# Side-chain chemistry of a minibinder against the ribonuclease P protein

The protein component of ribonuclease P from Pseudomonadota presents a chemically mixed site, where arginines and lysines lie among exposed aromatic and aliphatic side chains. The problem for a binder is to cover nonpolar surface while accommodating charged groups that are costly to remove from water.

Target sequence: MHKTDEFSSVFAFRRALRGQYFMLHYRPNALTTARLGVVVAKKLAKRANVRNLVKRIARELFRRQRCGLPAHDLIVRLHAPVVKATRADINRDLLQLFGRLPRT

Starting minibinder, 76 residues: QSELRFFLVIFRPGGETYFMILIAADEREAARAVQRVVSPSTRIEAYEIDVDAEDEEFYRRQAARSRRFLRRLAAQ

Co-folded model of the target and the binder:
Amino acid sequence: MHKTDEFSSVFAFRRALRGQYFMLHYRPNALTTARLGVVVAKKLAKRANVRNLVKRIARELFRRQRCGLPAHDLIVRLHAPVVKATRADINRDLLQLFGRLPRT
Amino acid sequence: QSELRFFLVIFRPGGETYFMILIAADEREAARAVQRVVSPSTRIEAYEIDVDAEDEEFYRRQAARSRRFLRRLAAQ
Repeated sequence: MHKTDEFSSVFAFRRALRGQYFMLHYRPNALTTARLGVVVAKKLAKRANVRNLVKRIARELFRRQRCGLPAHDLIVRLHAPVVKATRADINRDLLQLFGRLPRT
Repeated sequence: QSELRFFLVIFRPGGETYFMILIAADEREAARAVQRVVSPSTRIEAYEIDVDAEDEEFYRRQAARSRRFLRRLAAQ
């Protein structure tokens, strides 16, 4: 059974950068600009105000960075709890992830 | 806020981690959709995600790609 190979050929989001709190999944798109999705699992951030804060920070940083980013579909995914993270910690982690995207 | 329920499904069928976005009624349905096309021993994680109305088109597009892929695998 070669379903793993078919998964590889169809799923472009195998490329990822790992941060302290977030993963940044990325793949080239057929557009002229980057696009962002933000994934905050309810399991990792059960309170809606926390999930909304994370999404707001990610979208604001993306908006400021967008013109300098490659034309990729991007998914920012929370992978660790942010209970003890400050807003500055979240900003720093996301910013370094965007900065690490390949530019070629 | 989106009326549709979106799920991130994560699985490792051959040691590499994959994820897809699905529209489903609940976590169990989302996980089951992937389980049908991978071995019974493959561990599957499904998480509901918040999707605002302004992001809905992006996630719907990803979910449609996921369903097309799953249909192709099921047909094999």

The binder meets the target with its three strands, its second helix and several loops. All structures and outcomes here are computed predictions, and none is measured. Each variant is made from the best design so far and compared with it, and substitutions always refer to the binder.

## 1. L8M

L8M is predicted to leave the stability of the complex about the same, so leucine stays. In the first strand, binder L8 rests against target R77, whereas methionine reaches target V39. The flexible side chain appears to trade one contact for another without net benefit.

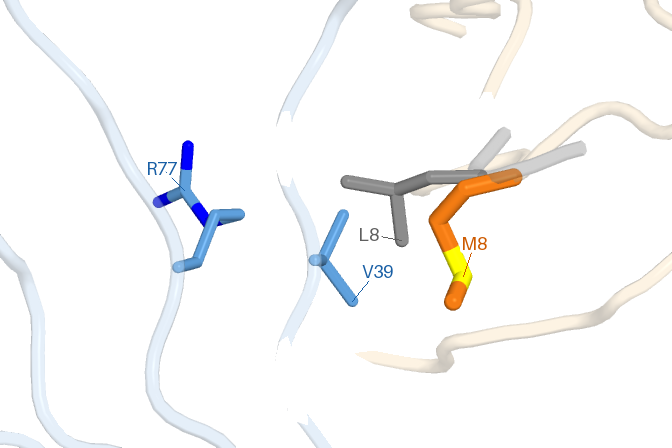
L8M beside target V39 and R77, with the old side chain in gray, the new one in orange and target residues in blue. Only one of the repeated predictions is pictured each time, with dashes for its possible hydrogen bonds; the discussion ignores those that don't recur across predictions.

## 2. L73V

Predicted stability hardly moves with L73V, which is not kept. Near the end of the second helix, leucine touches target E6 and F7, while the shorter valine reaches only E6. The contact from this position to F7 therefore seems dispensable.

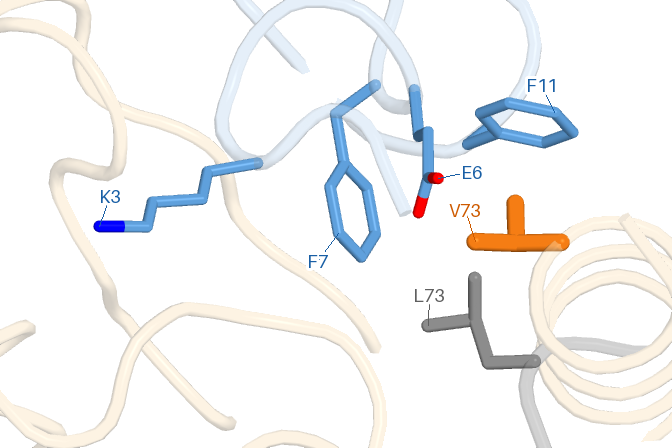
L73V with target K3, E6, F7 and F11.

## 3. E16D

E16D is neutral in the prediction and is set aside. The binder's loop glutamate forms a salt bridge with target R14, which aspartate, a methylene shorter, only grazes. That bridge may contribute little, although new contacts elsewhere, including a salt bridge from binder E27 to target K43, could mask its loss.

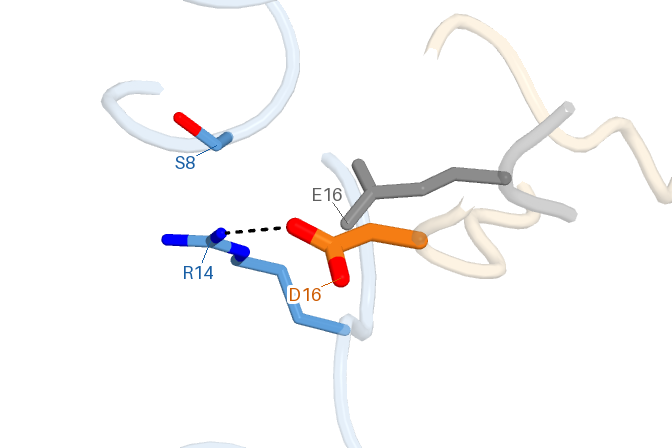
E16D near target S8 and R14.

## 4. L8F

L8F is predicted to stabilize the complex and is carried forward. Where leucine meets only target R77, phenylalanine also lies against H25 and I75 on the target's sheet. Elsewhere, binder I21 gains contact with target I75, and binder Q62 with target F13. A broad, rigid ring probably covers this patch more fully than leucine or methionine can.

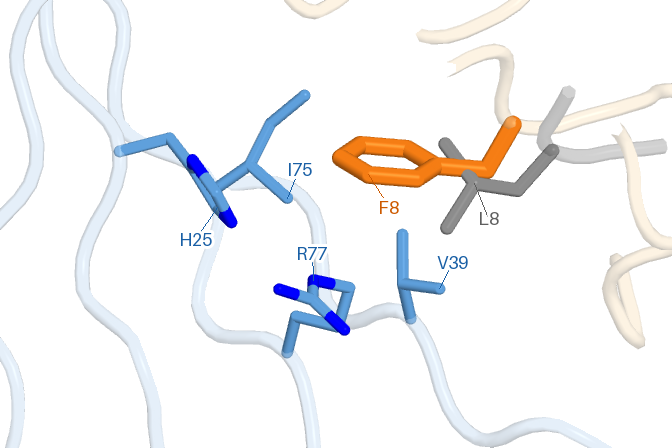
L8F among target H25, V39, I75 and R77.

## 5. R65N

A more stable complex is predicted for R65N, which becomes the best design so far. In the second helix, arginine hydrogen-bonds to the backbone of target V10 but lies against the like-charged target R27. Asparagine instead contacts target F11, and binder F69 gains target A12. Relief of charge repulsion plausibly outweighs the lost hydrogen bond.

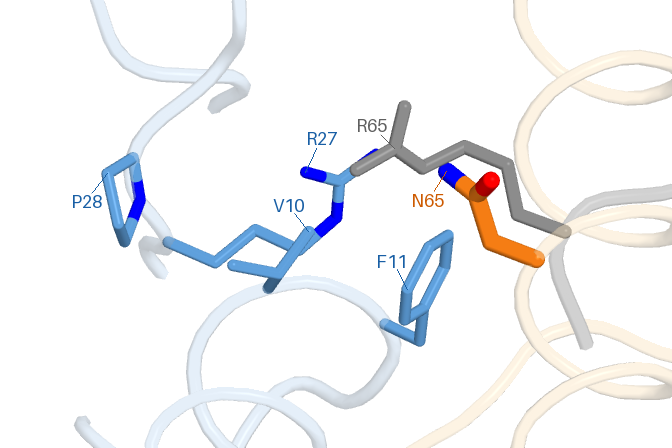
R65N with target V10, F11, R27 and P28.

## 6. D52N

D52N is predicted to destabilize the complex and is discarded. The binder's loop aspartate forms salt bridges with K55 and R59 on a target helix, while asparagine holds no lasting contact. The bridge from binder E54 to target R59 also disappears. Since aspartate and asparagine are similar in size, the missing charge is the likely cause.

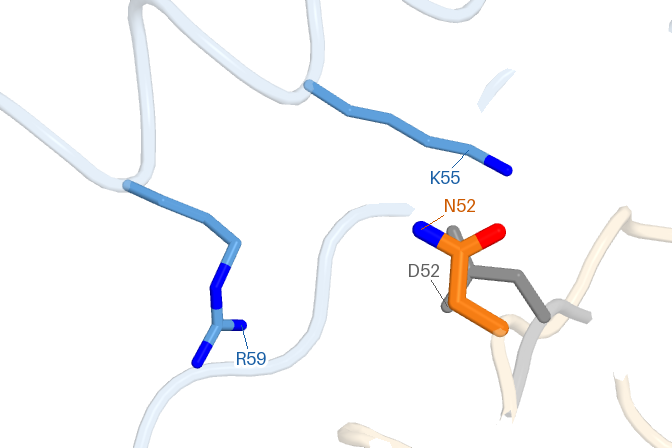
D52N facing target K55 and R59.

## 7. R72I

R72I has no appreciable effect on predicted stability, and arginine is retained. Late in the second helix, arginine lies against target F7, and isoleucine contacts both F7 and F11 of the target. Extra nonpolar contact at this spot brings no evident advantage.

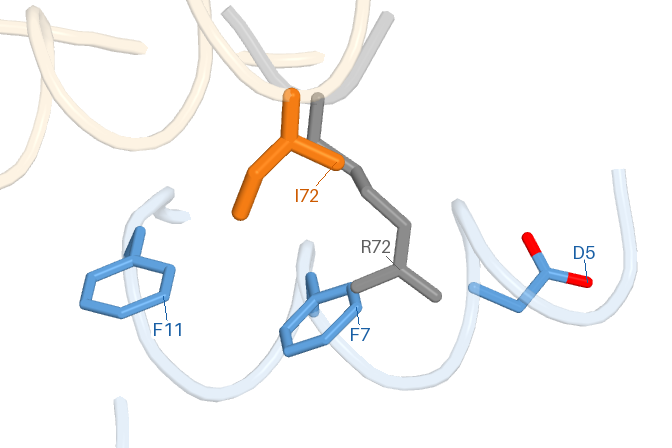
R72I beside target D5, F7 and F11.

## 8. F8L

The reversion F8L is predicted to destabilize the complex strongly, so phenylalanine remains. Leucine touches target V39 and R77 but gives up H25 and I75. The binder shifts, losing the backbone hydrogen bond between its F19 and target F13, as well as the contacts that its I21 and Q62 gain with L8F. The ring thus seems to help position the whole binder.

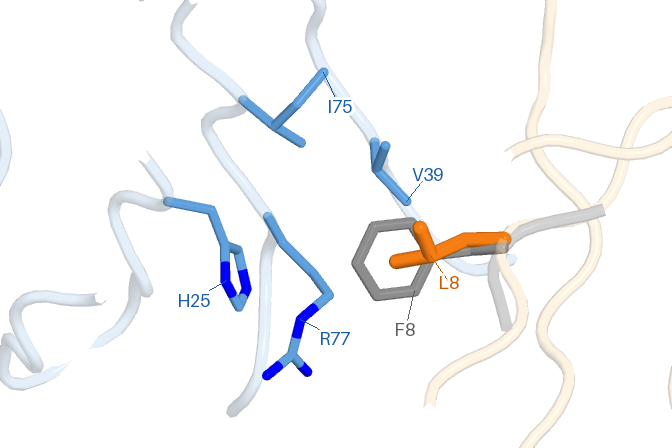
F8L among target H25, V39, I75 and R77.

## 9. F58D

A large destabilization is predicted for F58D, which is rejected. From the second helix, phenylalanine covers target R35, L36, G37, D73 and I75. With aspartate, the binder adopts a different orientation that leaves the new carboxylate near the like-charged target E6. Glycine leaves room on the target's sheet for a ring, and a small charged group is probably a poor replacement, even on a basic protein.

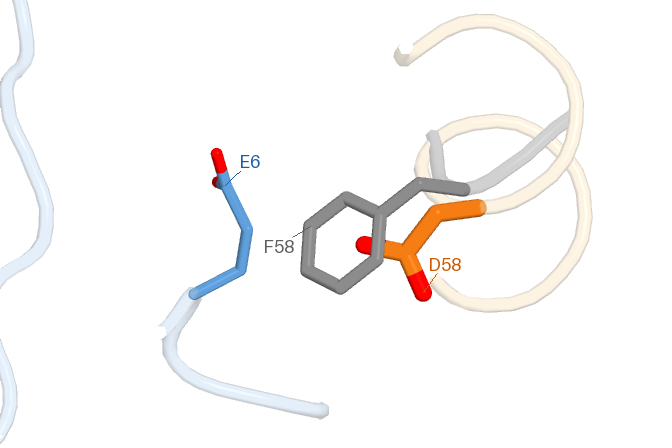
F58D near target E6, with the old binder superimposed on the new pose.

## 10. P13S

With P13S, the complex is predicted to be about as stable as before, and proline stays. Although this loop position touches target F7 in the starting design, neither proline nor serine now makes a persistent contact, consistent with the lack of effect.

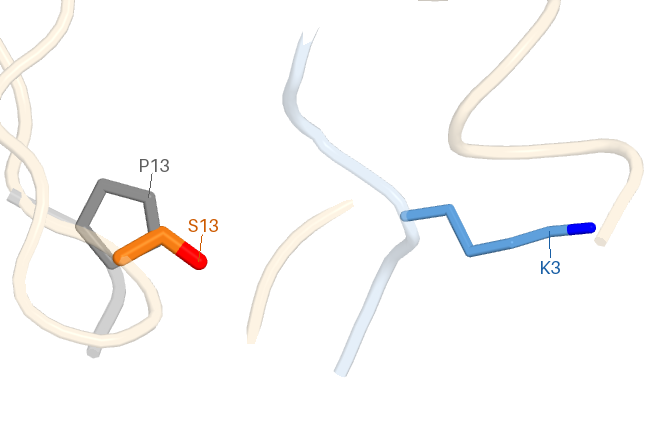
P13S shown with target K3.

## 11. I10F

I10F is predicted to destabilize the complex and is dropped. Isoleucine in the first strand only brushes target R77, and phenylalanine finds no steady partner. Nearby, binder F8 loses contact with target I75, suggesting that the added bulk disturbs the neighboring ring.

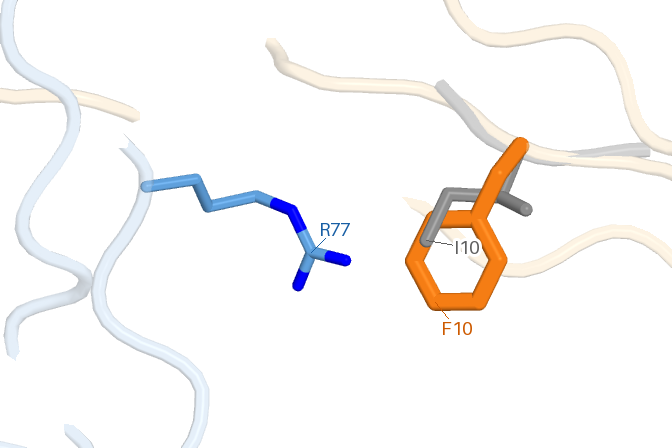
I10F shown with target R77.

## 12. D52Y

The prediction for D52Y is a less stable complex, so aspartate is kept. Tyrosine hydrogen-bonds to target N52 and leans on target K55, but the salt bridges to target K55 and R59 are gone. As with D52N, binder Y59 also loses target V39. Both neutral replacements point to a need for negative charge at this loop position.

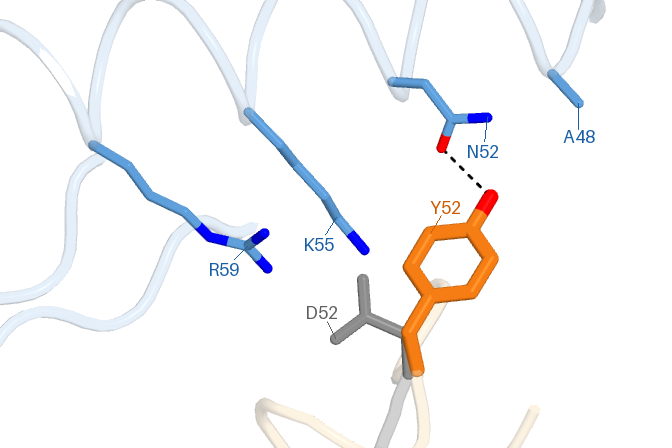
D52Y with target A48, N52, K55 and R59.

## 13. F19Y

F19Y is predicted to stabilize the complex and joins L8F and R65N in the best design so far. Either residue, in the second strand, forms a backbone-to-backbone hydrogen bond with target F13 and sets its ring against target F13 and H25. These unchanged contacts do not explain the benefit of the hydroxyl.

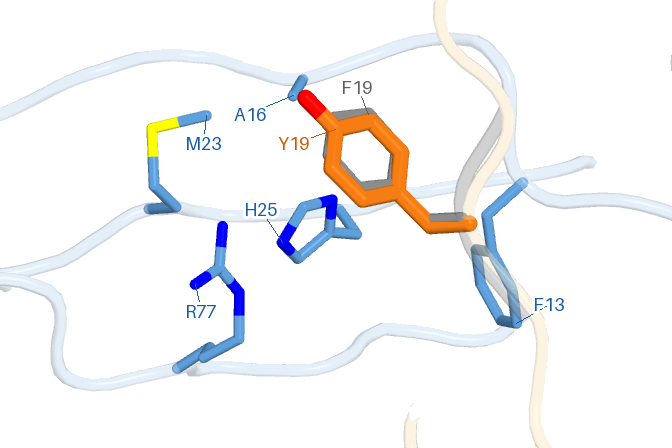
F19Y among target F13, A16, M23, H25 and R77.

## 14. Y19A/Y47D/D55E/Y59Q

Y19A/Y47D/D55E/Y59Q is predicted to destabilize the complex severely and is not adopted. Beforehand, binder Y19 engages target F13 and H25, binder Y47 touches target A41, binder D55 pairs with target R59, and binder Y59 meets target G37 and the V38 backbone. The variant cannot be placed reliably, so its contacts are unknown. Removing three aromatic rings is a plausible cause, but no single substitution can be blamed.

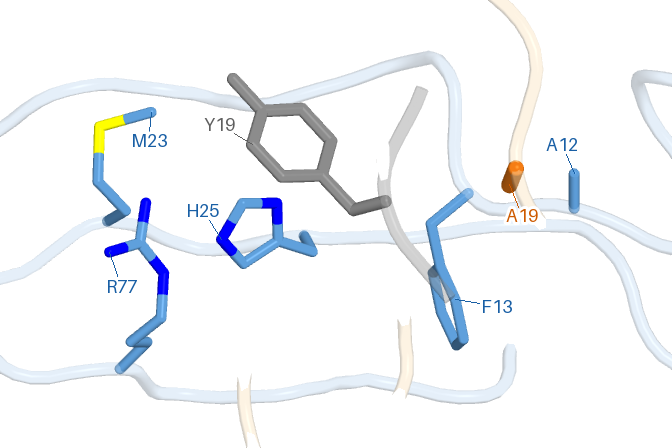
Y19A with target A12, F13, M23, H25 and R77, the variant being overlaid on the earlier design's pose.

## 15. Y47F

Y47F leaves predicted stability essentially unchanged and is not carried forward. In the third strand, phenylalanine keeps tyrosine's contact with target A41 and adds target V39, while binder Y59 loses target G37. The hydroxyl appears unnecessary in this setting.

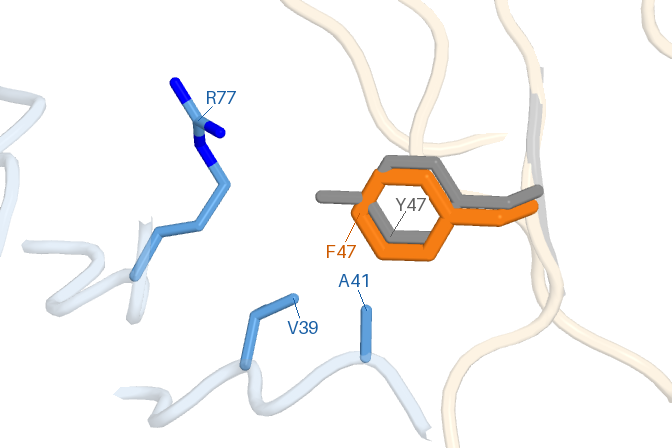
Y47F beside target V39, A41 and R77.

## 16. E16K/Y18K/M20L/Y59F

Together, E16K/Y18K/M20L/Y59F are predicted to stabilize the complex, and all are kept. Binder K16 gives up the salt bridge to target R14. In the second strand, K18 retains contact with target R14 and adds S8, while L20 reaches target A12 where methionine has no steady partner. In the second helix, F59 loses the hydrogen bond to the target V38 backbone but lies across target G37, V38 and V39. Broader packing may outweigh the lost polar contacts, though the individual contributions cannot be separated.

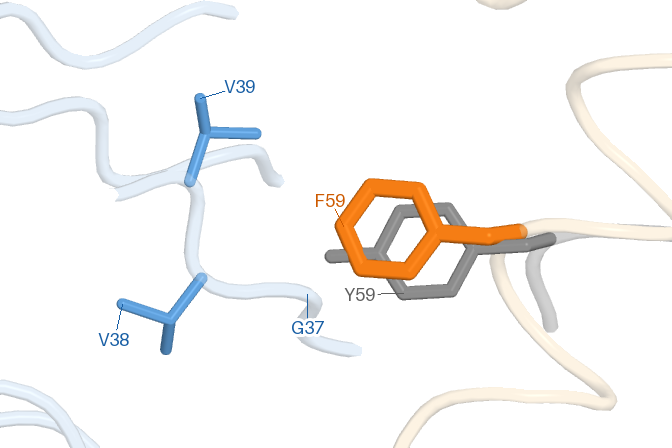
Y59F against target G37, V38 and V39.

## The final design and what the target favors

The best design overall carries L8F/E16K/Y18K/F19Y/M20L/Y59F/R65N. Its interface is modelled with confidence, and its complex is predicted to be far more stable than the starting one.

Final sequence: QSELRFFFVIFRPGGKTKYLILIAADEREAARAVQRVVSPSTRIEAYEIDVDAEDEEFFRRQAANSRRFLRRLAAQ

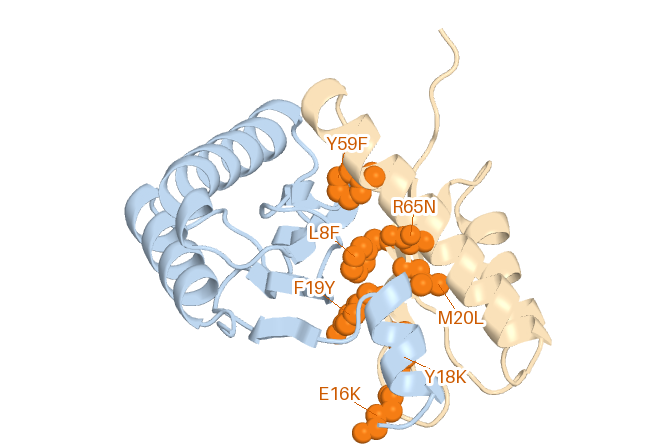
The whole final complex, with the target in pale blue, the binder in pale orange and side chains that differ from the start as orange spheres.

The predictions favor aromatic rings laid over the target's sheet. Binder F8 covers target H25, V39, I75 and R77, and binder F58 covers the patch around target G37. At binder position 19, whose backbone pairs with target F13, tyrosine is preferred to phenylalanine. Binder L20 and F59 extend the nonpolar contact, although they are supported only as part of a group.

Around these rings, the preferred charge depends on location. The binder's acidic D50, D52, E54 and D55 face target R51, K55 and R59, with the most direct evidence for aspartate at 52. At binder position 65, near target R27, neutral asparagine is favored over arginine. The single substitutions at binder positions 13, 16, 47, 72 and 73 make little difference.

The predictions argue against an aliphatic residue in place of the ring at binder position 8, a small charged one at 58, a neutral one at 52, and a bulky ring at 10.